# Side-chain requirements for a minibinder to L-fucose mutarotase

The site considered here on bacterial L-fucose mutarotase mixes two kinds of chemistry. Its helices and loops expose tryptophan, proline, alanine and leucine side chains among arginines and acidic residues. A binder must therefore cover nonpolar surface while leaving the neighbouring charges paired or solvated. The design examined is a 63-residue minibinder that faces the site with a β-sheet.

Target sequence: MPRLYYALDLRDDPAAIAEYEDWHRPGVVWPEVVASIRAAGIEDMEIFRTGNRLVMMVQVPDGYDAGSRRAADADNPRVQAWEGLMDRYQQRLPWARPGEKWVPMRGIFSLKEALAGSGTTPRSGGADG

Starting binder sequence: EDIYVYRSKKLDMIAFKPKDSEDPDLFEVWLFLKDGDEETYPEFFASREEVKKLLAYVKENYQ

The two are predicted to dock like this:
């Protein structure tokens, strides 16, 4: 079950940050937005903050297509209204493409991949017992 | 106040100042009618005074 990671900033304003977090509390976040996430086939989603920087983890099934979710969201008035409200708190990353809010993060290290490789390819002349 | 929200059984109303609007009195307004299948009016723009009047109306007429 792949995990996708995205980054985004908030305006560096403590009141705006606090309001953004309040909107995402259980019972406050719009149930229609939560339903849209479930309808996209997303298995889990978490958002983390340090300073004004956010990281979002999205756990998805194999074959998940982020472009299909983007298209579905564009046709969902509840999602569009929510995105408009959230825009008030958010600050685009400098390298975000036009129209891009959450910017995908590239994975640079995986312990599982490192361990799998160490078990399958002995080094020539090395200590592989 | 830059955000007005009303949620009810039959109608939700959300109004907020858009990001980067130069008009200090401009609000973006969304209405979601929930009687049967959910229906949405196209979003529209209104002044703060119009938003407050609409909010009072929906609070009175939609539970």
């Amino acid at each position: 079950m792949p995990r996708l990671y995205y980054a985004l900033d908030l305006r560096d304003d403590p009141a705006a940050i606090a309001e953004y977090e309040d909107w995402h509390r259980p019972g406050v976040v719009w149930p229609e937005v939560v339903a849209s996430i479930r309808a996209a086939g997303i298995e889990d989603m978490e958002i983390f903050r340090t300073g004004n920087r956010l990281v979002m983890m999205v756990q998805v099934p194999d074959g998940y297509d982020a472009g299909s979710r983007r298209a579905a969201d564009a046709d969902n008035p509840r999602v569009q209204a929510w995105e408009g409200l959230m825009d008030r708190y958010q600050q685009r990353l400098p390298w975000a493409r036009p129209g891009e809010k959450w910017v995908p993060m590239r994975g640079i290290f995986s312990l599982k991949e490192a361990l799998a490789g160490s078990g399958t390819t002995p080094r020539s002349g090395g200590a592989d017992g | 106040e830059d955000i007005y929200v009303y949620r009810s059984k039959k109608l939700d109303m959300i109004a907020f100042k858009p990001k980067d609007s130069e008009d200090p009195d401009l609000f973006e307004v969304w209405l979601f009618l929930k009687d049967g299948d959910e229906e949405t009016y196209p979003e529209f723009f209104a002044s703060r005074e119009e938003v407050k009047k609409l909010l009072a109306y929906v609070k009175e007429n939609y539970q």

All structures and effects on binding come from prediction and are best read as reasonable guesses, since none has been measured. Each candidate is made from, and compared with, the best design so far, called the parent.

In the starting model, binder I3 and F16 lie against target L85 and R88, and binder I14 rests on target W30. The binder's own W30 and F32 cover the helix around target P77 and A81. Charged binder residues gather near target E32 and R78.

## The nonpolar face and the adjoining loop

The first candidate carries I14→T, which is predicted to be strongly deleterious. Isoleucine on the binder's second strand packs against target W30, whereas the threonine variant cannot be placed on the target with confidence. Threonine keeps the β-branch but is smaller and bears a hydroxyl, so it probably makes a poorer partner for the indole ring.

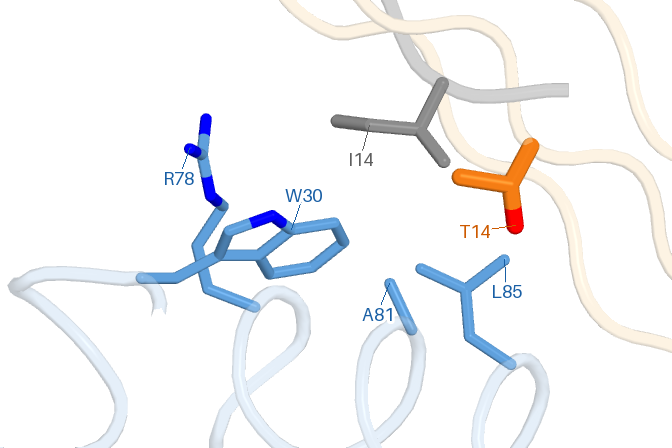
The I14→T edit near target W30, R78, A81 and L85, with the old side chain in gray, the new one in orange and target residues in blue. These views use one predicted model apiece and draw its polar contacts as dashes; the description keeps to bonds found in a majority of the models.

With D2→E, F16→I and F32→L together, predicted affinity is much lower. In the parent, binder D2 only grazes target R88, F16 covers target G84, L85 and R88, and F32 covers target P77, R78 and A81. No reliable complex emerges for the candidate. Exchanging two flat rings for smaller aliphatic groups could leave gaps along the helix, although the edits cannot be separated here.

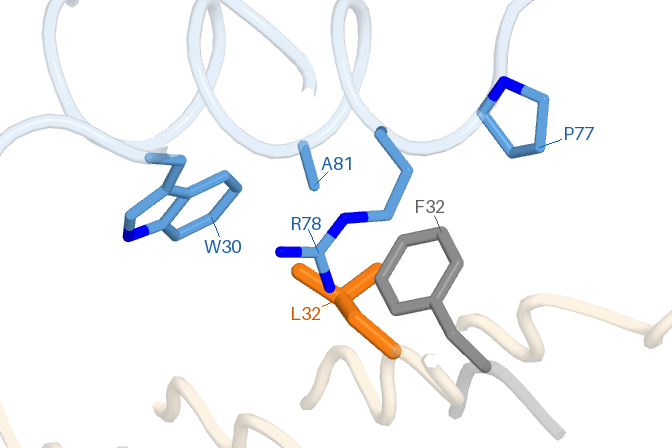
The F32→L edit with target W30, P77, R78 and A81.

On its own, F32→I is predicted to impair binding severely. The parent's ring on the third strand spans target P77, R78 and A81, and without it the binder's position becomes uncertain. Hydrophobicity alone seems insufficient, perhaps because a branched side chain lacks the reach and flat face of phenylalanine.

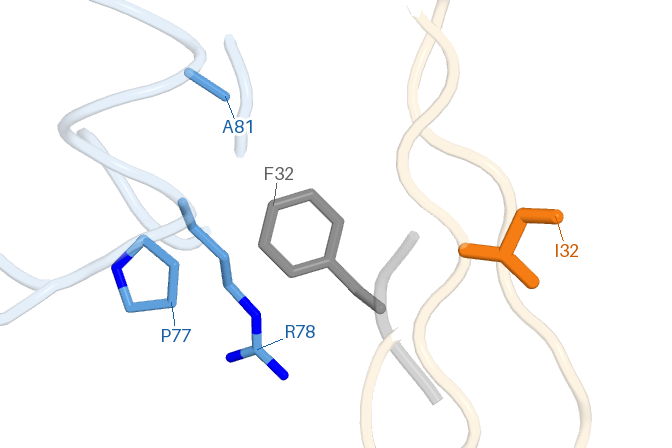
The F32→I edit beside target P77, R78 and A81.

The next candidate, K17→R, also has a far lower predicted affinity. Binder K17 lies in a loop and hydrogen-bonds to target R88 through its backbone, and the variant has no well-defined binding mode. Arginine retains both the charge and the backbone groups, so the contacts do not explain the loss. A bulkier side chain may simply be harder to accommodate.

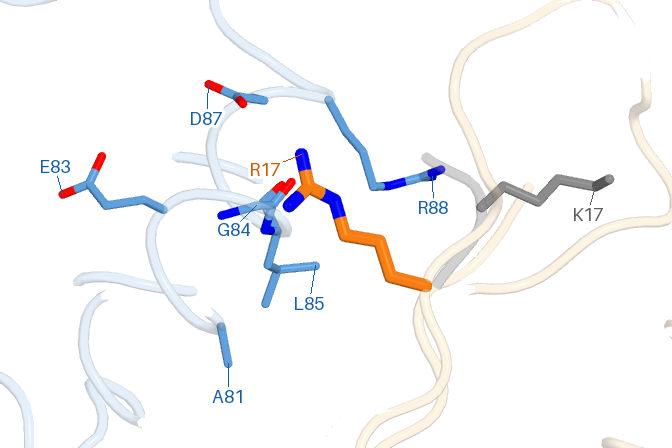
The K17→R edit, laid onto the parent's pose, with target A81, E83, G84, L85, D87 and R88.

## The charged cluster and the flanking strands

The combination V5→Q, D12→E and K34→R is predicted to be beneficial. Binder Q5 packs against target W23, which valine scarcely reaches. Binder E12 keeps the salt bridge to target R78, though it no longer packs against that residue and remains near the like-charged target E32. Binder R34, like the lysine before it, sits close to target R78.

The fourth strand also changes its contacts: binder Y41 replaces T40 against target P77, and binder E38 loses its salt bridge to target R78. Longer side chains may span this interface more comfortably, but no single edit can be credited. All three are carried forward in the new parent.

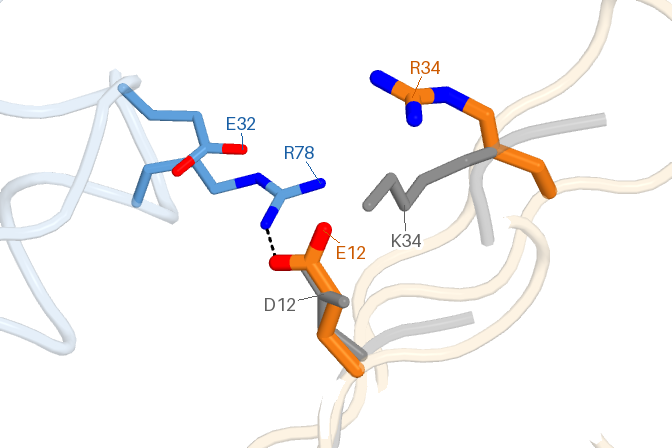
The D12→E and K34→R edits with target E32 and R78.

P42→L is predicted to improve binding and is retained in the parent. Neither residue makes a persistent contact with the target, but binder R34 gains a salt bridge to target E32. The effect is presumably indirect. Proline lacks a backbone NH and restricts strand geometry, so replacing it may let the fourth strand settle into the sheet.

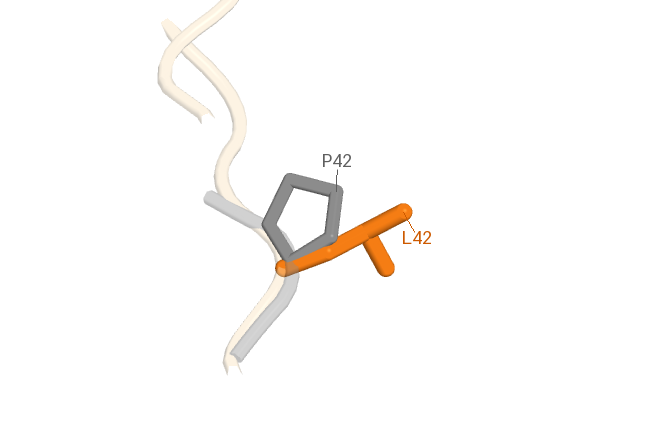
The P42→L edit, with no target residue close enough to be drawn.

A candidate bearing I14→V, F16→L and E39→Y is predicted to be highly deleterious. In the parent, binder I14 meets target W30, F16 lies over target G84, L85 and R88, and E39 forms a salt bridge with target R78. The candidate gives no trustworthy model of the complex. It shrinks two nonpolar side chains and removes an acid, and any of these changes could be responsible.

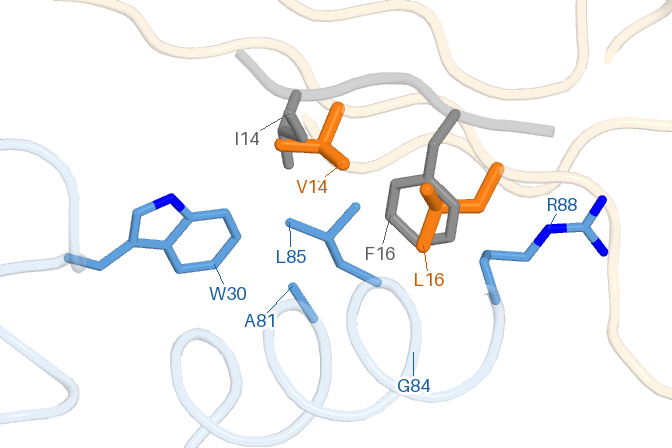
The F16→L and I14→V edits with target W30, A81, G84, L85 and R88.

Predicted affinity is sharply lower after I3→M. Isoleucine on the first strand contacts target W23, L85 and R88, of which methionine keeps only W23. The hydrogen bonds from binder K17 to target R88 and from binder K19 to the backbone of target Q90 also disappear. A compact, branched side chain may brace this end of the interface in a way that flexible methionine cannot.

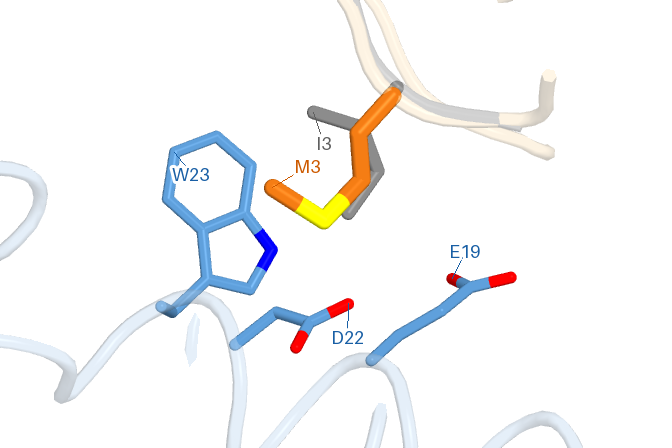
The I3→M edit, with the parent laid onto the new pose, near target E19, D22 and W23.

Together, D2→L, R7→A and R34→K are predicted to impair binding greatly. The parent's D2 brushes target R88, its R7 and R34 both lie near target R78, and R34 pairs with target E32. The candidate's placement is unresolved. Removing both arginines may leave target E32 less well compensated, but this candidate does not isolate the cause.

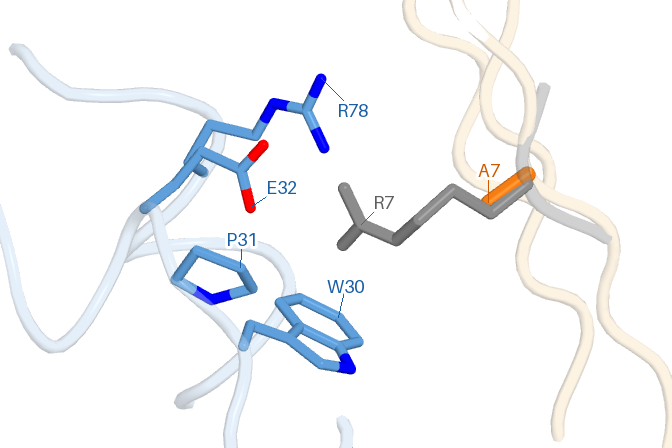
The R7→A edit, laid onto the parent's pose, with target W30, P31, E32 and R78.

## The margins of the interface

Y41→R is predicted to be markedly deleterious. Tyrosine packs against target P77, whereas arginine makes only a glancing contact with target A81, and the whole binder shifts. Target R88 loses its contacts with binder I3 and K17, and target G84 loses binder F16. Binder I3 and D2 approach target E19, an unfavourable neighbour for the aspartate, while binder Q5 hydrogen-bonds to the backbone of target V28. Aromatic rings pack well against proline, and this pairing may hold the sheet in position.

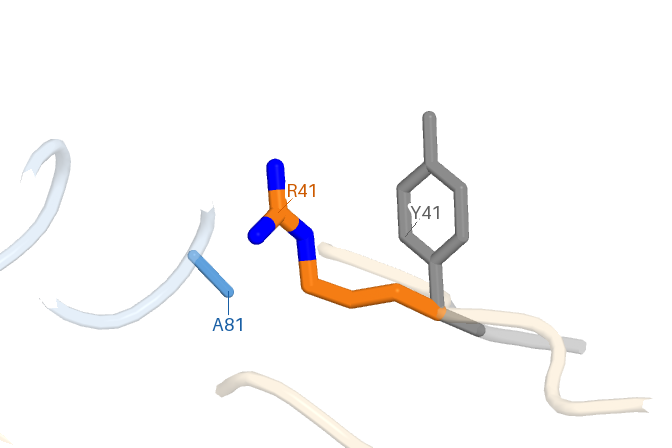
The Y41→R edit and target A81, with the parent laid onto the new pose.

For D2→T, predicted affinity is much lower than the parent's. Aspartate has only a marginal contact with target R88, and threonine has no lasting contact at all. Yet the binder moves, separating its I3 from target R88, I14 from target W30 and F16 from target G84. Attraction between the acid and the arginine may help orient it, though so slight a contact hardly accounts for so large an effect.

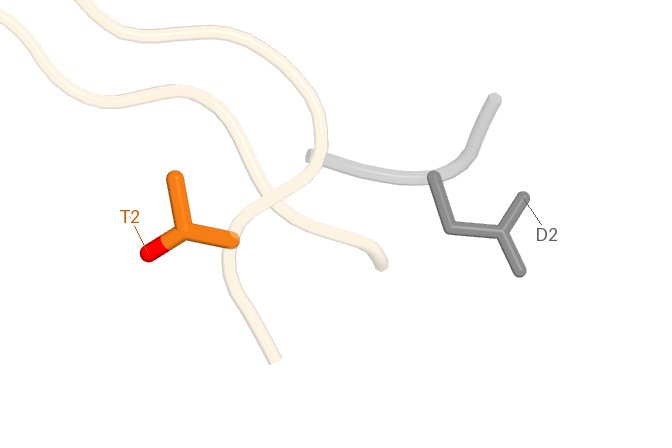
The D2→T edit, with the parent laid onto the new pose and no target residue close enough to be drawn.

Y41→Q brings a large predicted impairment of binding. Glutamine gives up the packing on target P77 and just reaches target A81. The binder shifts, with the same gains and losses of contact noted for Y41→R. Because a neutral and a positive replacement behave alike, the missing ring is a likelier cause than added charge.

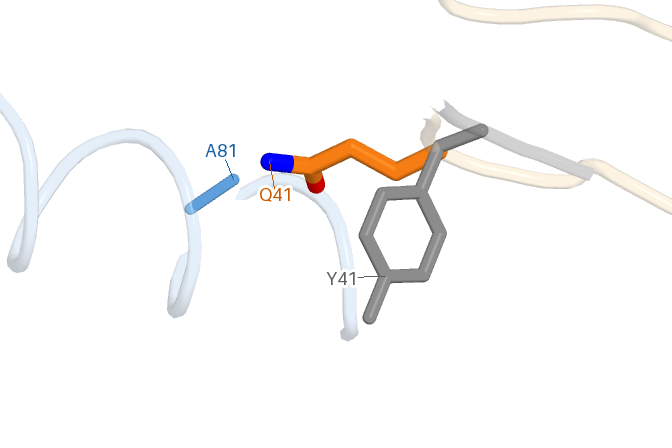
The Y41→Q edit beside target A81, with the parent laid onto the new pose.

## Around target R78 and R88

The charge reversal E12→K is predicted to be very deleterious. Binder E12 forms a salt bridge with target R78 while lying near target E32, and the lysine variant yields no dependable pose. Lysine might have complemented the target's glutamate, but pairing with its arginine appears to matter more. Both aspartate and glutamate can provide that pairing.

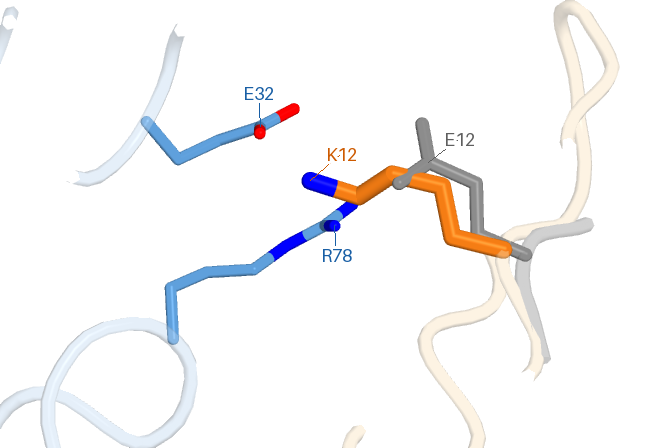
The E12→K edit, laid onto the parent's pose, between target E32 and R78.

F16→M lowers predicted affinity substantially. Methionine still covers target G84 and L85 but loses the ring's packing against target R88. A new salt bridge from binder D2 to target R88 and packing of binder I14 on target L85 do not compensate. A broad aromatic face probably suits both the flat surface at glycine and the arginine side chain, consistent with the results for candidates containing isoleucine or leucine here.

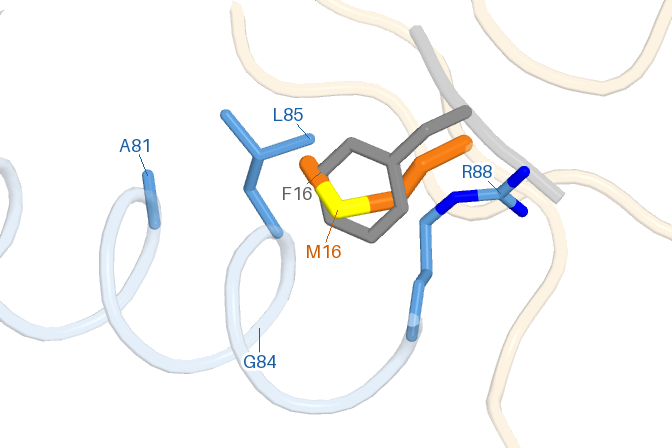
The F16→M edit with target A81, G84, L85 and R88.

Made singly, R7→A is predicted to impair binding heavily. In the parent, binder R7 lies near target R78, an apparent repulsion, yet the alanine variant cannot be positioned reliably. That contact does not explain the result. In the starting model, however, R7 packs on target W30 and pairs with target E32, so its length and charge may still be useful. This edit could by itself account for the outcome of the earlier candidate that included it.

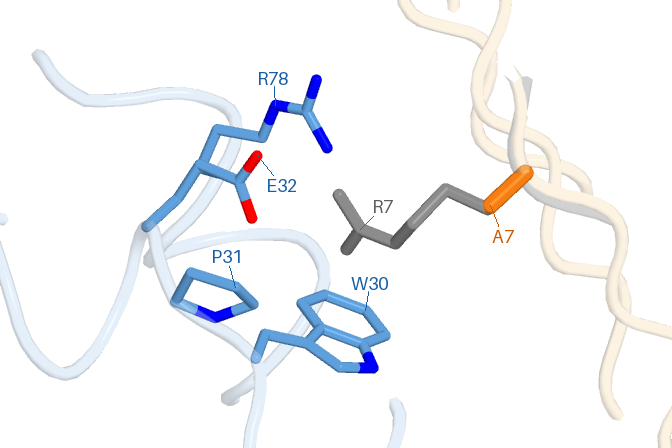
The R7→A edit alone, laid onto the parent's pose, near target W30, P31, E32 and R78.

K17→E is predicted to be deleterious, though less so than arginine at this position. The backbone hydrogen bond to target R88 gives way to a faint contact, while binder I14 gains packing on target L85. Glutamate forms no salt bridge with the arginine and may instead disturb the loop's placement.

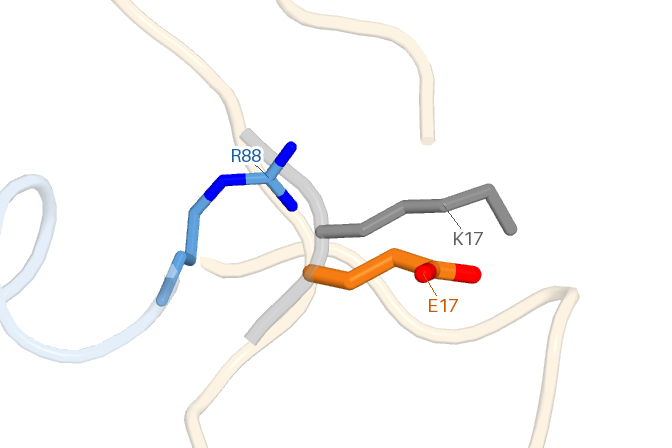
The K17→E edit next to target R88.

With W30→L in the binder, predicted affinity falls far below the parent's. The indole on the third strand extends across target P77, Q80 and A81, while leucine reaches only A81. The smaller side chain presumably leaves too much of this helix uncovered.

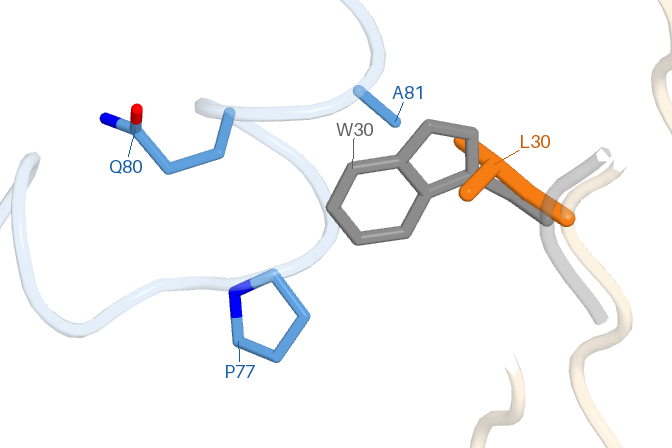
The binder's W30→L edit with target P77, Q80 and A81.

E43→R is predicted to be beneficial, and this candidate becomes the parent. Neither side chain on the fourth strand touches the target consistently, so direct contacts offer no explanation. The charge reversal may act through the binder's own conformation or through longer-range electrostatics.

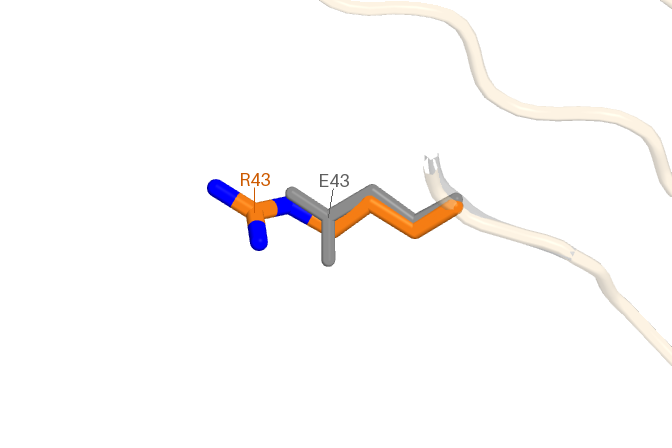
The E43→R edit, with no target residue near enough to be drawn.

The K17→A edit is predicted to be neutral, and the parent keeps its lysine. Alanine preserves the backbone hydrogen bond to target R88. The lysine side chain thus seems dispensable, and the losses with arginine and glutamate more likely reflect interference by those residues.

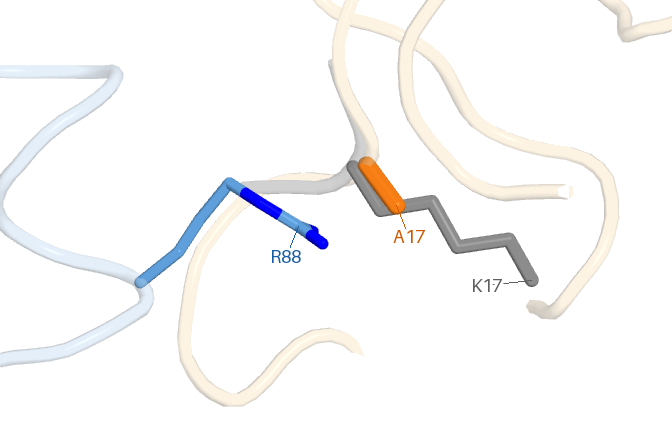
The K17→A edit beside target R88.

## The interface as a whole

The best design carries V5→Q, D12→E, K34→R, P42→L and E43→R. Its predicted affinity is far higher than that of the starting binder, and its interface is modelled with confidence.

Final binder sequence: EDIYQYRSKKLEMIAFKPKDSEDPDLFEVWLFLRDGDEETYLRFFASREEVKKLLAYVKENYQ

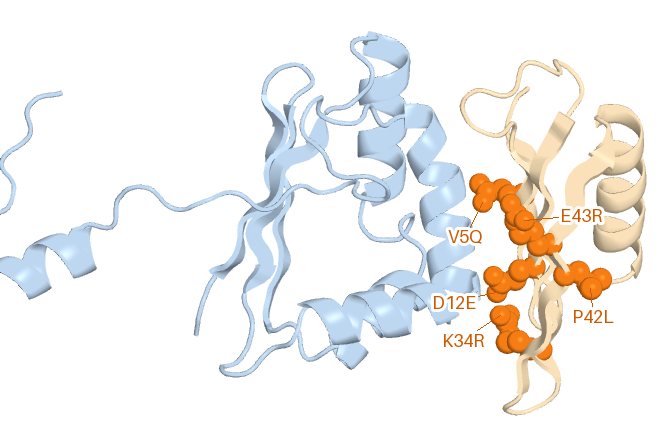
The whole final complex, with the target in pale blue, the binder in pale orange and side chains that differ from the start as orange spheres.

The predictions favor broad aromatic coverage of the target helix from P77 to R88, supplied by binder F16, W30, F32 and Y41. They also favor isoleucine at binder position 3, against target W23, L85 and R88, and at position 14, against target W30. Binder Q5 adds packing on target W23, although its contribution is not isolated.

At the charged cluster, the favored arrangement sets binder E12 and E39 against target R78, and binder R7 and R34 against target E32. Of these, the acid at position 12 and the arginine at position 7 have support from single edits. Binder position 17 appears to need only its backbone hydrogen bond to target R88, which lysine and alanine both allow, while binder K19 contacts target D87 and Q90. Away from direct contact, the predictions prefer leucine to proline at binder position 42 and arginine to glutamate at 43.

The changes to avoid, on these predictions, are non-aromatic replacements for the interface rings, methionine at binder position 3, threonine at 2 or 14, alanine at 7, lysine at 12, and arginine or glutamate at 17.